# Substitutions in a minibinder against a Bacteroidota nucleotidyltransferase

The target was a nucleotidyltransferase from Bacteroidota.

Target sequence: MPALLTKEIIFKKLESNKSRLVDFGVQEIGLFGSYVNNQATEKSDIDLLVDFQKDKKTLRNYLRIVYFLEDLFDKKVELITKQSLSKHIGPHILKSVEYVSIAD

Starting binder sequence: SLPFTEEDAKEAIDYARRLVKRAAEKKNPPVQEPHMKFVVDVAREEGLDELAEILEELLEEMEEKMEELRKSPEYKELN

Predicted starting complex, target first:
């Protein structure tokens, strides 16, 4: 029976891996979309909002983080950077996002 | 920093193709556009010109699909 993935499990897994996320240069990471609203189904992708240190914003690093997270959750991950938010969708996402504590 | 390899380029193209496919399947396309725009912009900043051209072609495909979705009555009612 596949494990049901919930908002709480996602937060626990992110918190358990925060040192690895910091090594990737993640300054901030948050959950939005169907999982943050407890409306996810088995087909739902995990929607994450991320902010990187400037010197860690590379294509390789971004892809490594996406695939690291997909392996961690055994699900597809939609990883959006704060720099990529448009003025049309940014406020909507920012209103709903719930952040994980990764700072010491 | 490590050099960008052909394997890295293949991975980026595969990721971008996944984003285009998922944009065609969803009613909420704006989430997909930020991913692709980021990938294209960073490839150009890193001087990966051939890869950036490939990714830009995929971004154009995605933008066409997004434009069609924005014209639908269902999208207008949500936004």
């Amino acid at each position: 029976m596949p494990a049901l993935l919930t908002k709480e499990i996602i937060f626990k897994k992110l918190e358990s891996n925060k040192s690895r996320l910091v090594d990737f240069g993640v300054q901030e990471i948050g959950l939005f979309g169907s999982y943050v609203n407890n409306q996810a189904t088995e087909k739902s992708d995990i929607d994450l909002l991320v902010d990187f240190q400037k010197d860690k914003k590379t294509l390789r690093n971004y892809l490594r983080i996406v695939y690291f997270l997909e392996d961690l959750f055994d699900k597809k991950v939609e990883l959006i950077t704060k720099q990529s938010l448009s003025k049309h969708i940014g406020p909507h996402i920012l209103k709903s996002v719930e952040y994980v504590s990764i700072a010491d | 920093s490590l050099p960008f390899t052909e394997e890295d380029a293949k991975e980026a193209i595969d990721y971008a193709r996944r984003l285009v496919k998922r944009a065609a399947e969803k009613k909420n396309p704006p989430v997909q556009e930020p991913h692709m725009k980021f990938v294209v912009d960073v490839a150009r900043e890193e001087g990966l010109d051939e890869l950036a051209e490939i990714l830009e072609e995929l971004l154009e495909e995605m933008e066409e699909k997004m434009e069609e979705l924005r014209k639908s009555p269902e999208y207008k009612e949500l936004n």

All structures and binding changes described here were computed, not measured.

## 1. Phe4 to Leu and Leu51 to Val

With Phe4 to Leu and Leu51 to Val in the binder, the modelled complex seemed more loosely bound. Leu4, in the opening loop, kept the contact with target Leu59 and added target Arg60, but the shorter Val51, in helix 3, no longer grazed that leucine. Binder Val39 also lost touch with it, and binder Pro34 lost a backbone hydrogen bond to target Ser84. Neither substitution could be blamed alone, and the starting sequence remained the working design.

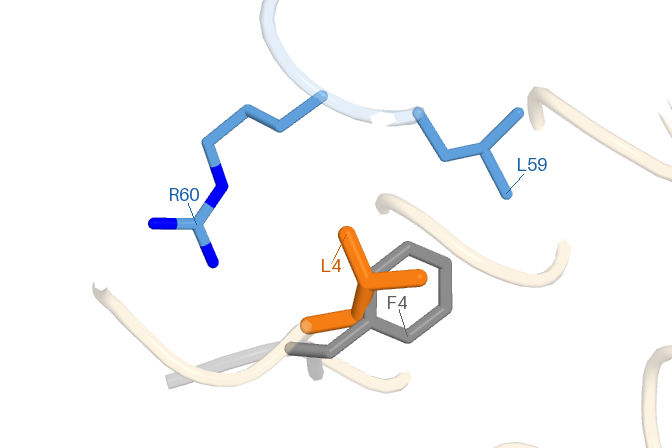
Phe4 to Leu beside target Leu59 and Arg60, with the old side chain gray, the new one orange and target residues blue. Each close-up shows one of several predicted models, with close polar atoms joined by dashes; the text follows the consensus of the predictions, so the two can differ.

## 2. His35 to Tyr

The His35 to Tyr variant was predicted to perform far worse than the working design. In helix 2, the histidine had hydrogen-bonded to target Glu78 and rested against Leu79 and Ile80. The variant could not be placed reliably on the target, perhaps because the larger ring did not fit there.

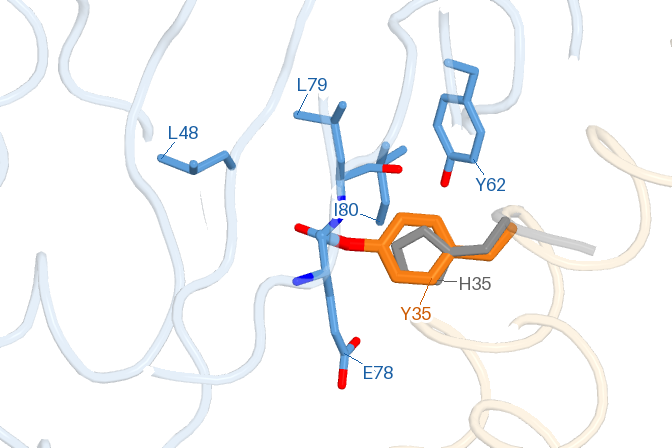
His35 to Tyr with target Tyr62, Glu78, Leu79 and Ile80.

## 3. Val31 to Ile and Glu46 to Arg

For Val31 to Ile with Glu46 to Arg, the binding outlook was likely strongly negative. Both lay in helix 2. Val31 had only brushed target Asp47, Glu78, Ile80 and Ile89, whereas Glu46 had lain against target Thr58 and hydrogen-bonded to the backbone of Leu59. Arginine's side chain cannot accept such a bond, a possible reason why no dependable binding arrangement emerged.

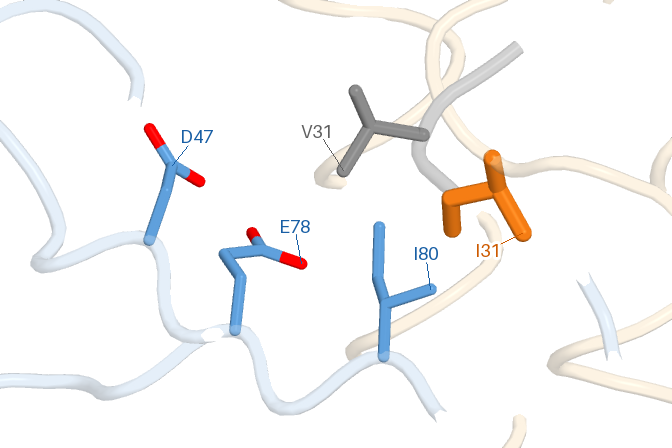
Val31 to Ile, laid onto the earlier design's pose, with target Asp47, Glu78 and Ile80.

## 4. Phe4 to Arg, Glu11 to Leu and Glu46 to Lys

The computed effect on affinity of Phe4 to Arg, Glu11 to Leu and Glu46 to Lys was highly detrimental. Glu11, in helix 1, had skimmed target Leu63 and Tyr67. The other substitutions put positive charge where Phe4 had covered target Leu59 and where Glu46 had bonded to its backbone. Either could have been costly, but the variant's position was too uncertain to show.

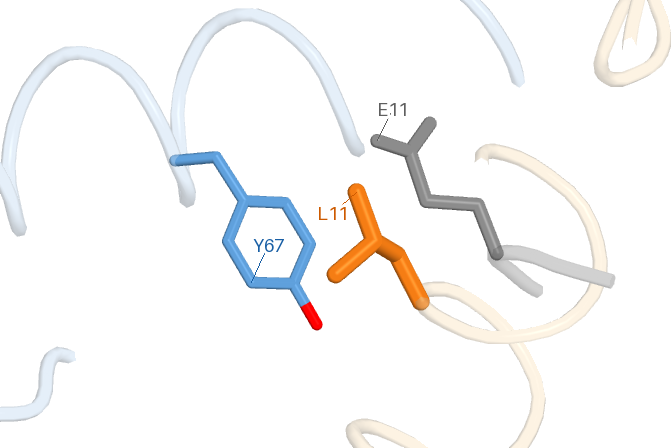
Glu11 to Leu near target Tyr67.

## 5. Leu51 to Gln

With Leu51 to Gln, the predicted complex seemed less tightly bound, and its geometry became uncertain. The leucine had made only glancing contact with target Leu59. A polar amide may have suited that nonpolar neighbour poorly, or disturbed the packing of the binder's own helices.

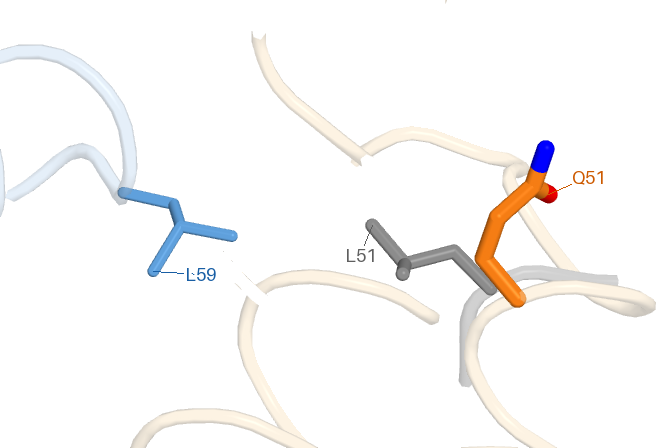
Leu51 to Gln near target Leu59.

## 6. Pro30 to Glu

The Pro30 to Glu variant was predicted to outperform the working design, and replaced it. Proline, early in helix 2, had nestled against target Ile89, which the glutamate scarcely reached. Binder Val39 also lost contact with target Leu59 and Tyr62. The contacts therefore did not explain the gain.

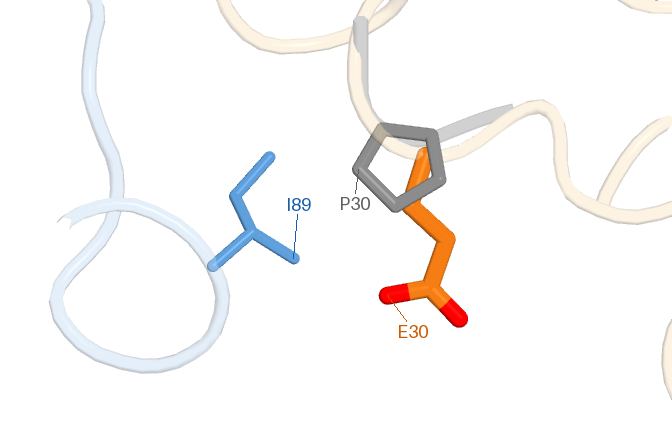
Pro30 to Glu beside target Ile89.

## 7. Tyr15 to Arg, Val42 to Phe and Leu51 to Phe

Binding prospects for Tyr15 to Arg, Val42 to Phe and Leu51 to Phe were computed to be strongly negative. Tyr15, in helix 1, had hydrogen-bonded to target Tyr62 and lain across Leu63 and Val66. Val42, in helix 2, had fitted against target Thr58 and Leu59, with Leu51 at the fringe. A charge on the nonpolar patch or crowding by the new rings might have explained the lack of a credible docked structure.

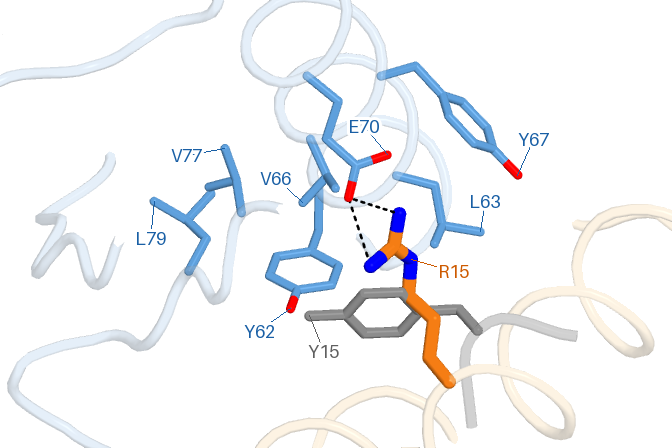
Tyr15 to Arg with target Tyr62, Leu63, Val66, Tyr67 and Glu70.

## 8. Tyr15 to Phe and Arg22 to Gln

The expected effect on affinity of Tyr15 to Phe with Arg22 to Gln was detrimental. Phe15 still met target Tyr62 and Leu63, but lacked the hydroxyl that had bonded to Tyr62 and no longer reached Val66. Further along helix 1, Gln22 traded salt bridges with target Asp45 and Glu78 for a hydrogen bond to Asp45. Binder Arg18 also lost its bond to the backbone of target Val77. These losses could not be weighed separately.

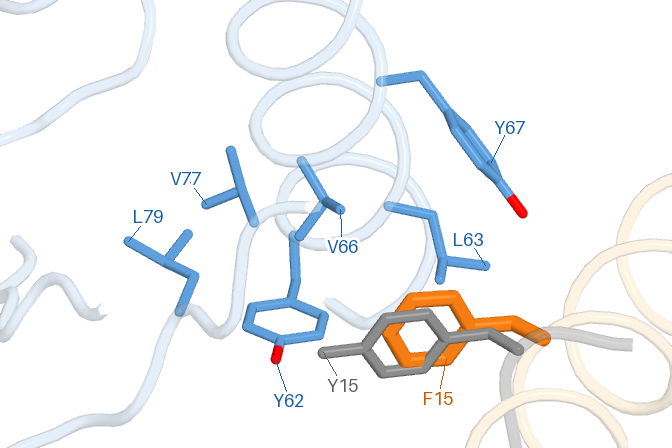
Tyr15 to Phe with target Tyr62, Leu63 and Val66.

## 9. Glu46 to Tyr

With Glu46 to Tyr, the complex seemed far more loosely bound in the prediction, and no trustworthy arrangement was found. Made alone, this substitution showed that the position mattered. A carboxylate is well suited to accepting a hydrogen bond from the backbone NH of target Leu59, and a bulky phenol probably could not reproduce that fit.

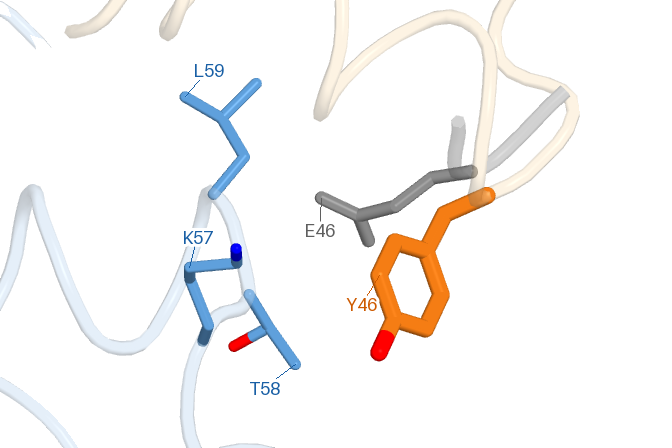
Glu46 to Tyr beside target Lys57, Thr58 and Leu59.

## 10. Pro3 to Gln and Tyr15 to Ile

The variant carrying Pro3 to Gln and Tyr15 to Ile was predicted to fall far short of the working design. In the opening loop, Gln3 lost the backbone hydrogen bond to target Arg60. Ile15 touched target Tyr62, Val66 and Tyr67, but gave up Leu63 and the hydrogen bond to Tyr62. Binder Ala12 left target Leu59, and binder Arg18 again lost its bond to target Val77. Both sites plausibly contributed.

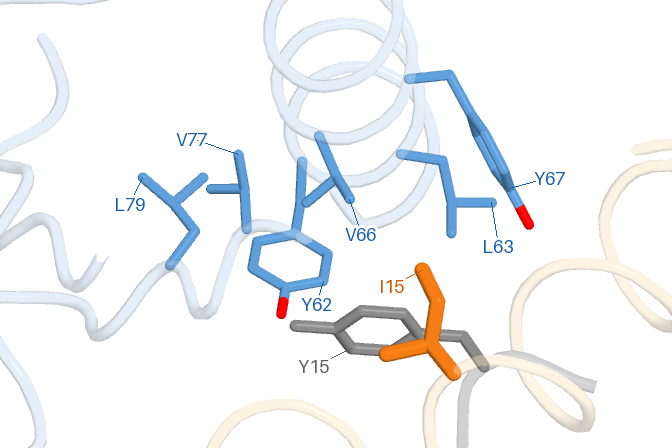
Tyr15 to Ile with target Tyr62, Leu63, Val66 and Tyr67.

## 11. Asp8 to Glu and Val31 to Ala

For Asp8 to Glu with Val31 to Ala, the binding outlook was likely positive, and this variant became the working design. In helix 1, the longer Glu8 kept the salt bridge to target Arg60 and also lay against that residue, as binder Phe4 now did. Ala31 gave up the valine's contacts with target Ile80 and Ile89, and binder Ala12 lost target Leu59. A closer fit around Arg60 may have outweighed these losses, though neither substitution was tested alone.

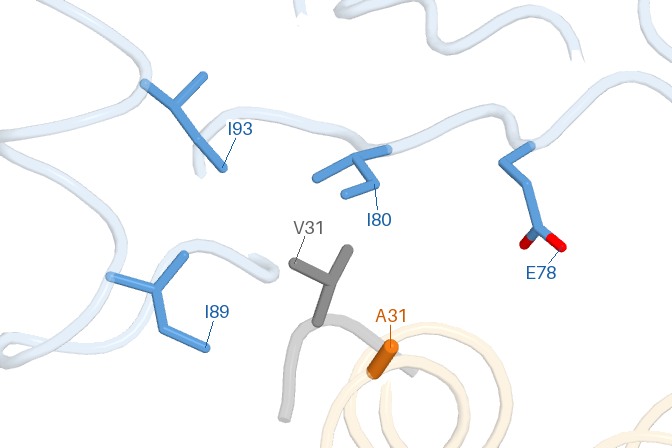
Val31 to Ala with target Glu78, Ile80, Ile89 and Ile93.

## 12. Glu11 to Asp, Lys26 to Arg and Glu46 to Tyr

The modelled effect on affinity of Glu11 to Asp, Lys26 to Arg and Glu46 to Tyr was severely detrimental, leaving the binder's placement unresolved. Glu11 had rested on target Tyr67, and Lys26, in a loop, had paired with target Asp45 and Glu78. Both kept their charge. Tyr46 had already caused a large predicted loss alone and could have accounted for this one.

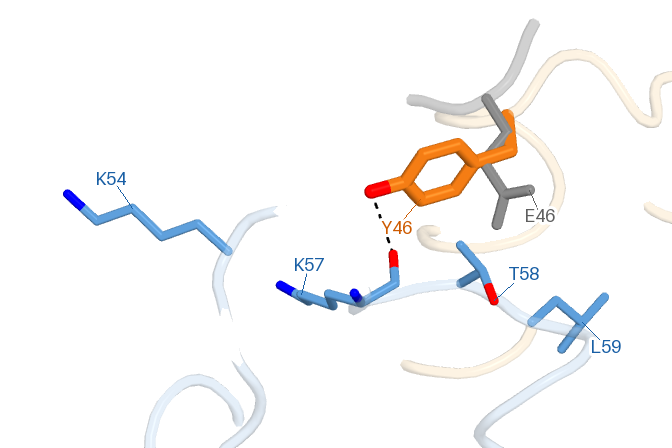
Glu46 to Tyr with target Lys54, Lys57, Thr58 and Leu59.

## 13. Arg22 to Pro and Glu46 to Met

With Arg22 to Pro and Glu46 to Met, the computed complex seemed much more weakly bound and had no well-supported geometry. Proline removed the charge that had paired with target Asp45 and Glu78, and may have distorted helix 1. Methionine was a poor stand-in for the carboxylate at the backbone of target Leu59. Either change could have been responsible.

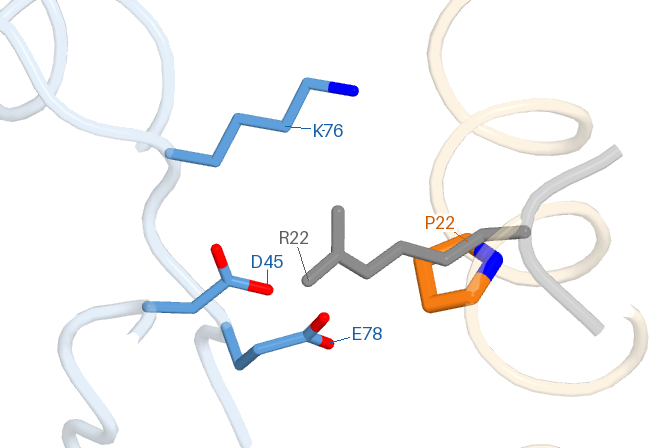
Arg22 to Pro, laid onto the earlier design's pose, with target Asp45, Lys76 and Glu78.

## 14. Gln32 to Lys

The Gln32 to Lys variant was predicted to fare much worse than the working design. Gln32, in helix 2, had been only marginally in contact with target Glu78. Lysine might have been expected to suit that acid, yet the variant could not be positioned with any certainty. The contacts offered no explanation.

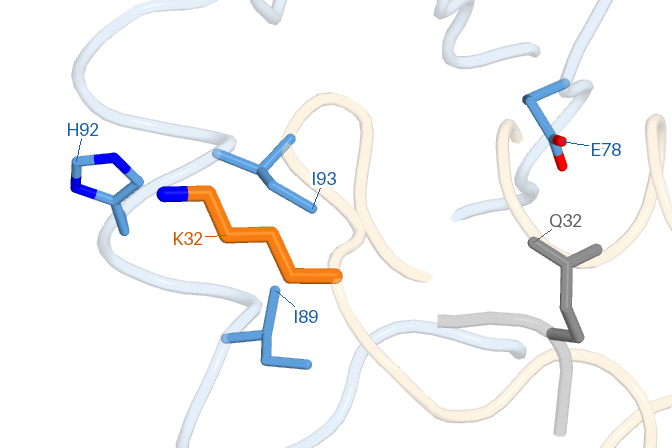
Gln32 to Lys, laid onto the earlier design's pose, with target Glu78, Ile89, His92 and Ile93.

## 15. Gln32 to Ser and Glu77 to Pro

The binding outlook for Gln32 to Ser with Glu77 to Pro was likely neutral, and the working design was retained. Ser32 lost the faint contact with target Glu78, while binder position 77, in the closing loop, made no lasting contact before or after. The glutamine thus appeared dispensable, and the previous loss probably reflected something particular to lysine.

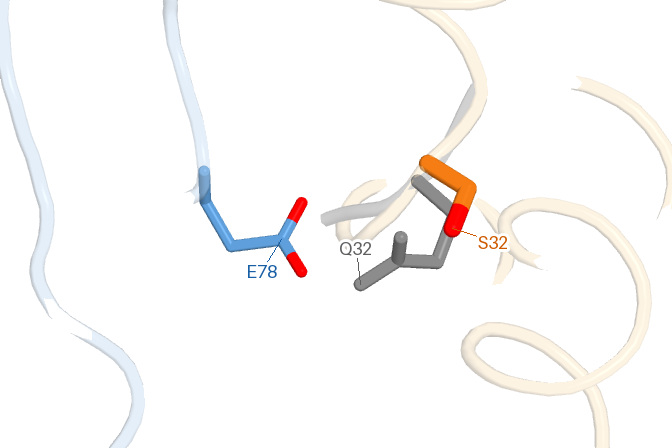
Gln32 to Ser near target Glu78.

## 16. Pro34 to Ala, His35 to Gln and Leu78 to Tyr

The predicted effect on affinity of Pro34 to Ala, His35 to Gln and Leu78 to Tyr was strongly beneficial, and all were carried forward. In helix 2, Ala34 lost the backbone hydrogen bond to target Ser84. Gln35 stayed against target Glu78 and Ile80 and formed a hydrogen bond to the backbone of Leu79. Binder Asn28, in a loop, gained a hydrogen bond to target Glu78, while binder position 78, in the closing loop, still had no stable contact.

A flexible amide may have matched the target strand's backbone better than either histidine or tyrosine, although no variant isolated its contribution.

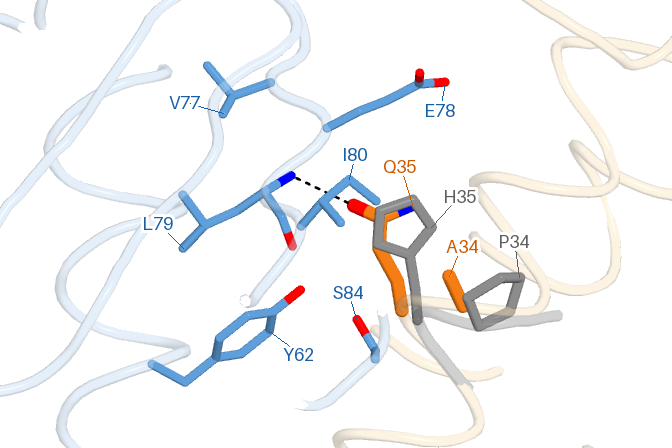
His35 to Gln and Pro34 to Ala with target Tyr62, Glu78, Leu79, Ile80 and Ser84.

## 17. Arg22 to Asp

With Arg22 to Asp, the modelled complex seemed about as tightly bound, and arginine was kept. The salt bridges to target Asp45 and Glu78 gave way to one with target Lys76. With both acidic and basic partners nearby, this site apparently accommodated either charge.

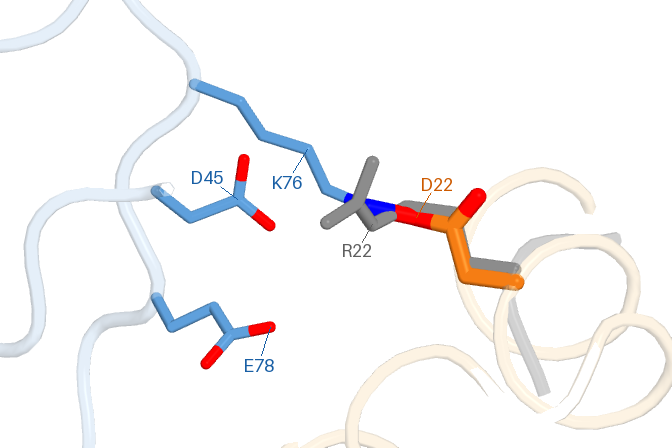
Arg22 to Asp with target Asp45, Lys76 and Glu78.

## What the target favored

The best design was variant 16, which had a confidently modelled interface and was predicted to bind far better than the starting sequence. It carried Asp8 to Glu, Pro30 to Glu, Val31 to Ala, Pro34 to Ala, His35 to Gln and Leu78 to Tyr.

Final binder sequence: SLPFTEEEAKEAIDYARRLVKRAAEKKNPEAQEAQMKFVVDVAREEGLDELAEILEELLEEMEEKMEELRKSPEYKEYN

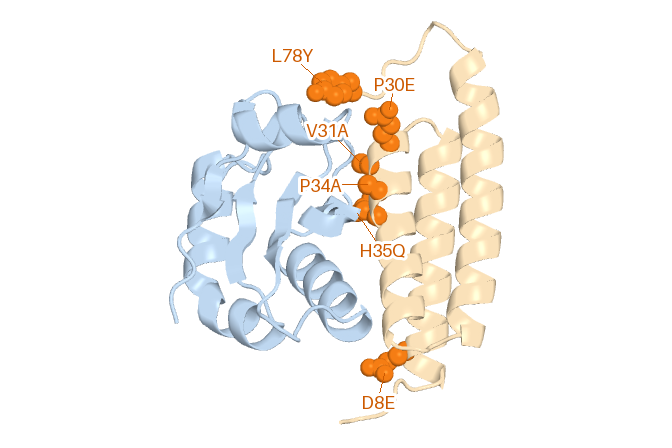
The final complex, with the target pale blue, the binder pale orange and side chains that differ from the start as orange spheres.

The predictions favored nonpolar cover for the target's Leu59, Tyr62, Leu63 and Val66, supplied by binder Phe4, Tyr15, Phe38, Val39 and Val42, with Leu51 best left nonpolar and unchanged. Tyrosine at position 15 offered both a ring and a hydrogen bond, although its replacements were only tried alongside other substitutions.

Around this patch, they favored well-placed polar groups on the binder: Glu46 at the backbone of target Leu59, Gln35 at the backbone of target Leu79, and Glu8 against target Arg60. Binder Arg18 paired with target Glu70, and position 22 tolerated either arginine or aspartate. Alanine was acceptable at binder positions 31 and 34, and glutamate was preferred to proline at 30.

The clearest things to avoid were tyrosine at binder position 35 or 46, lysine at 32 and glutamine at 51. Every variant that replaced Glu46 was predicted to bind far more weakly.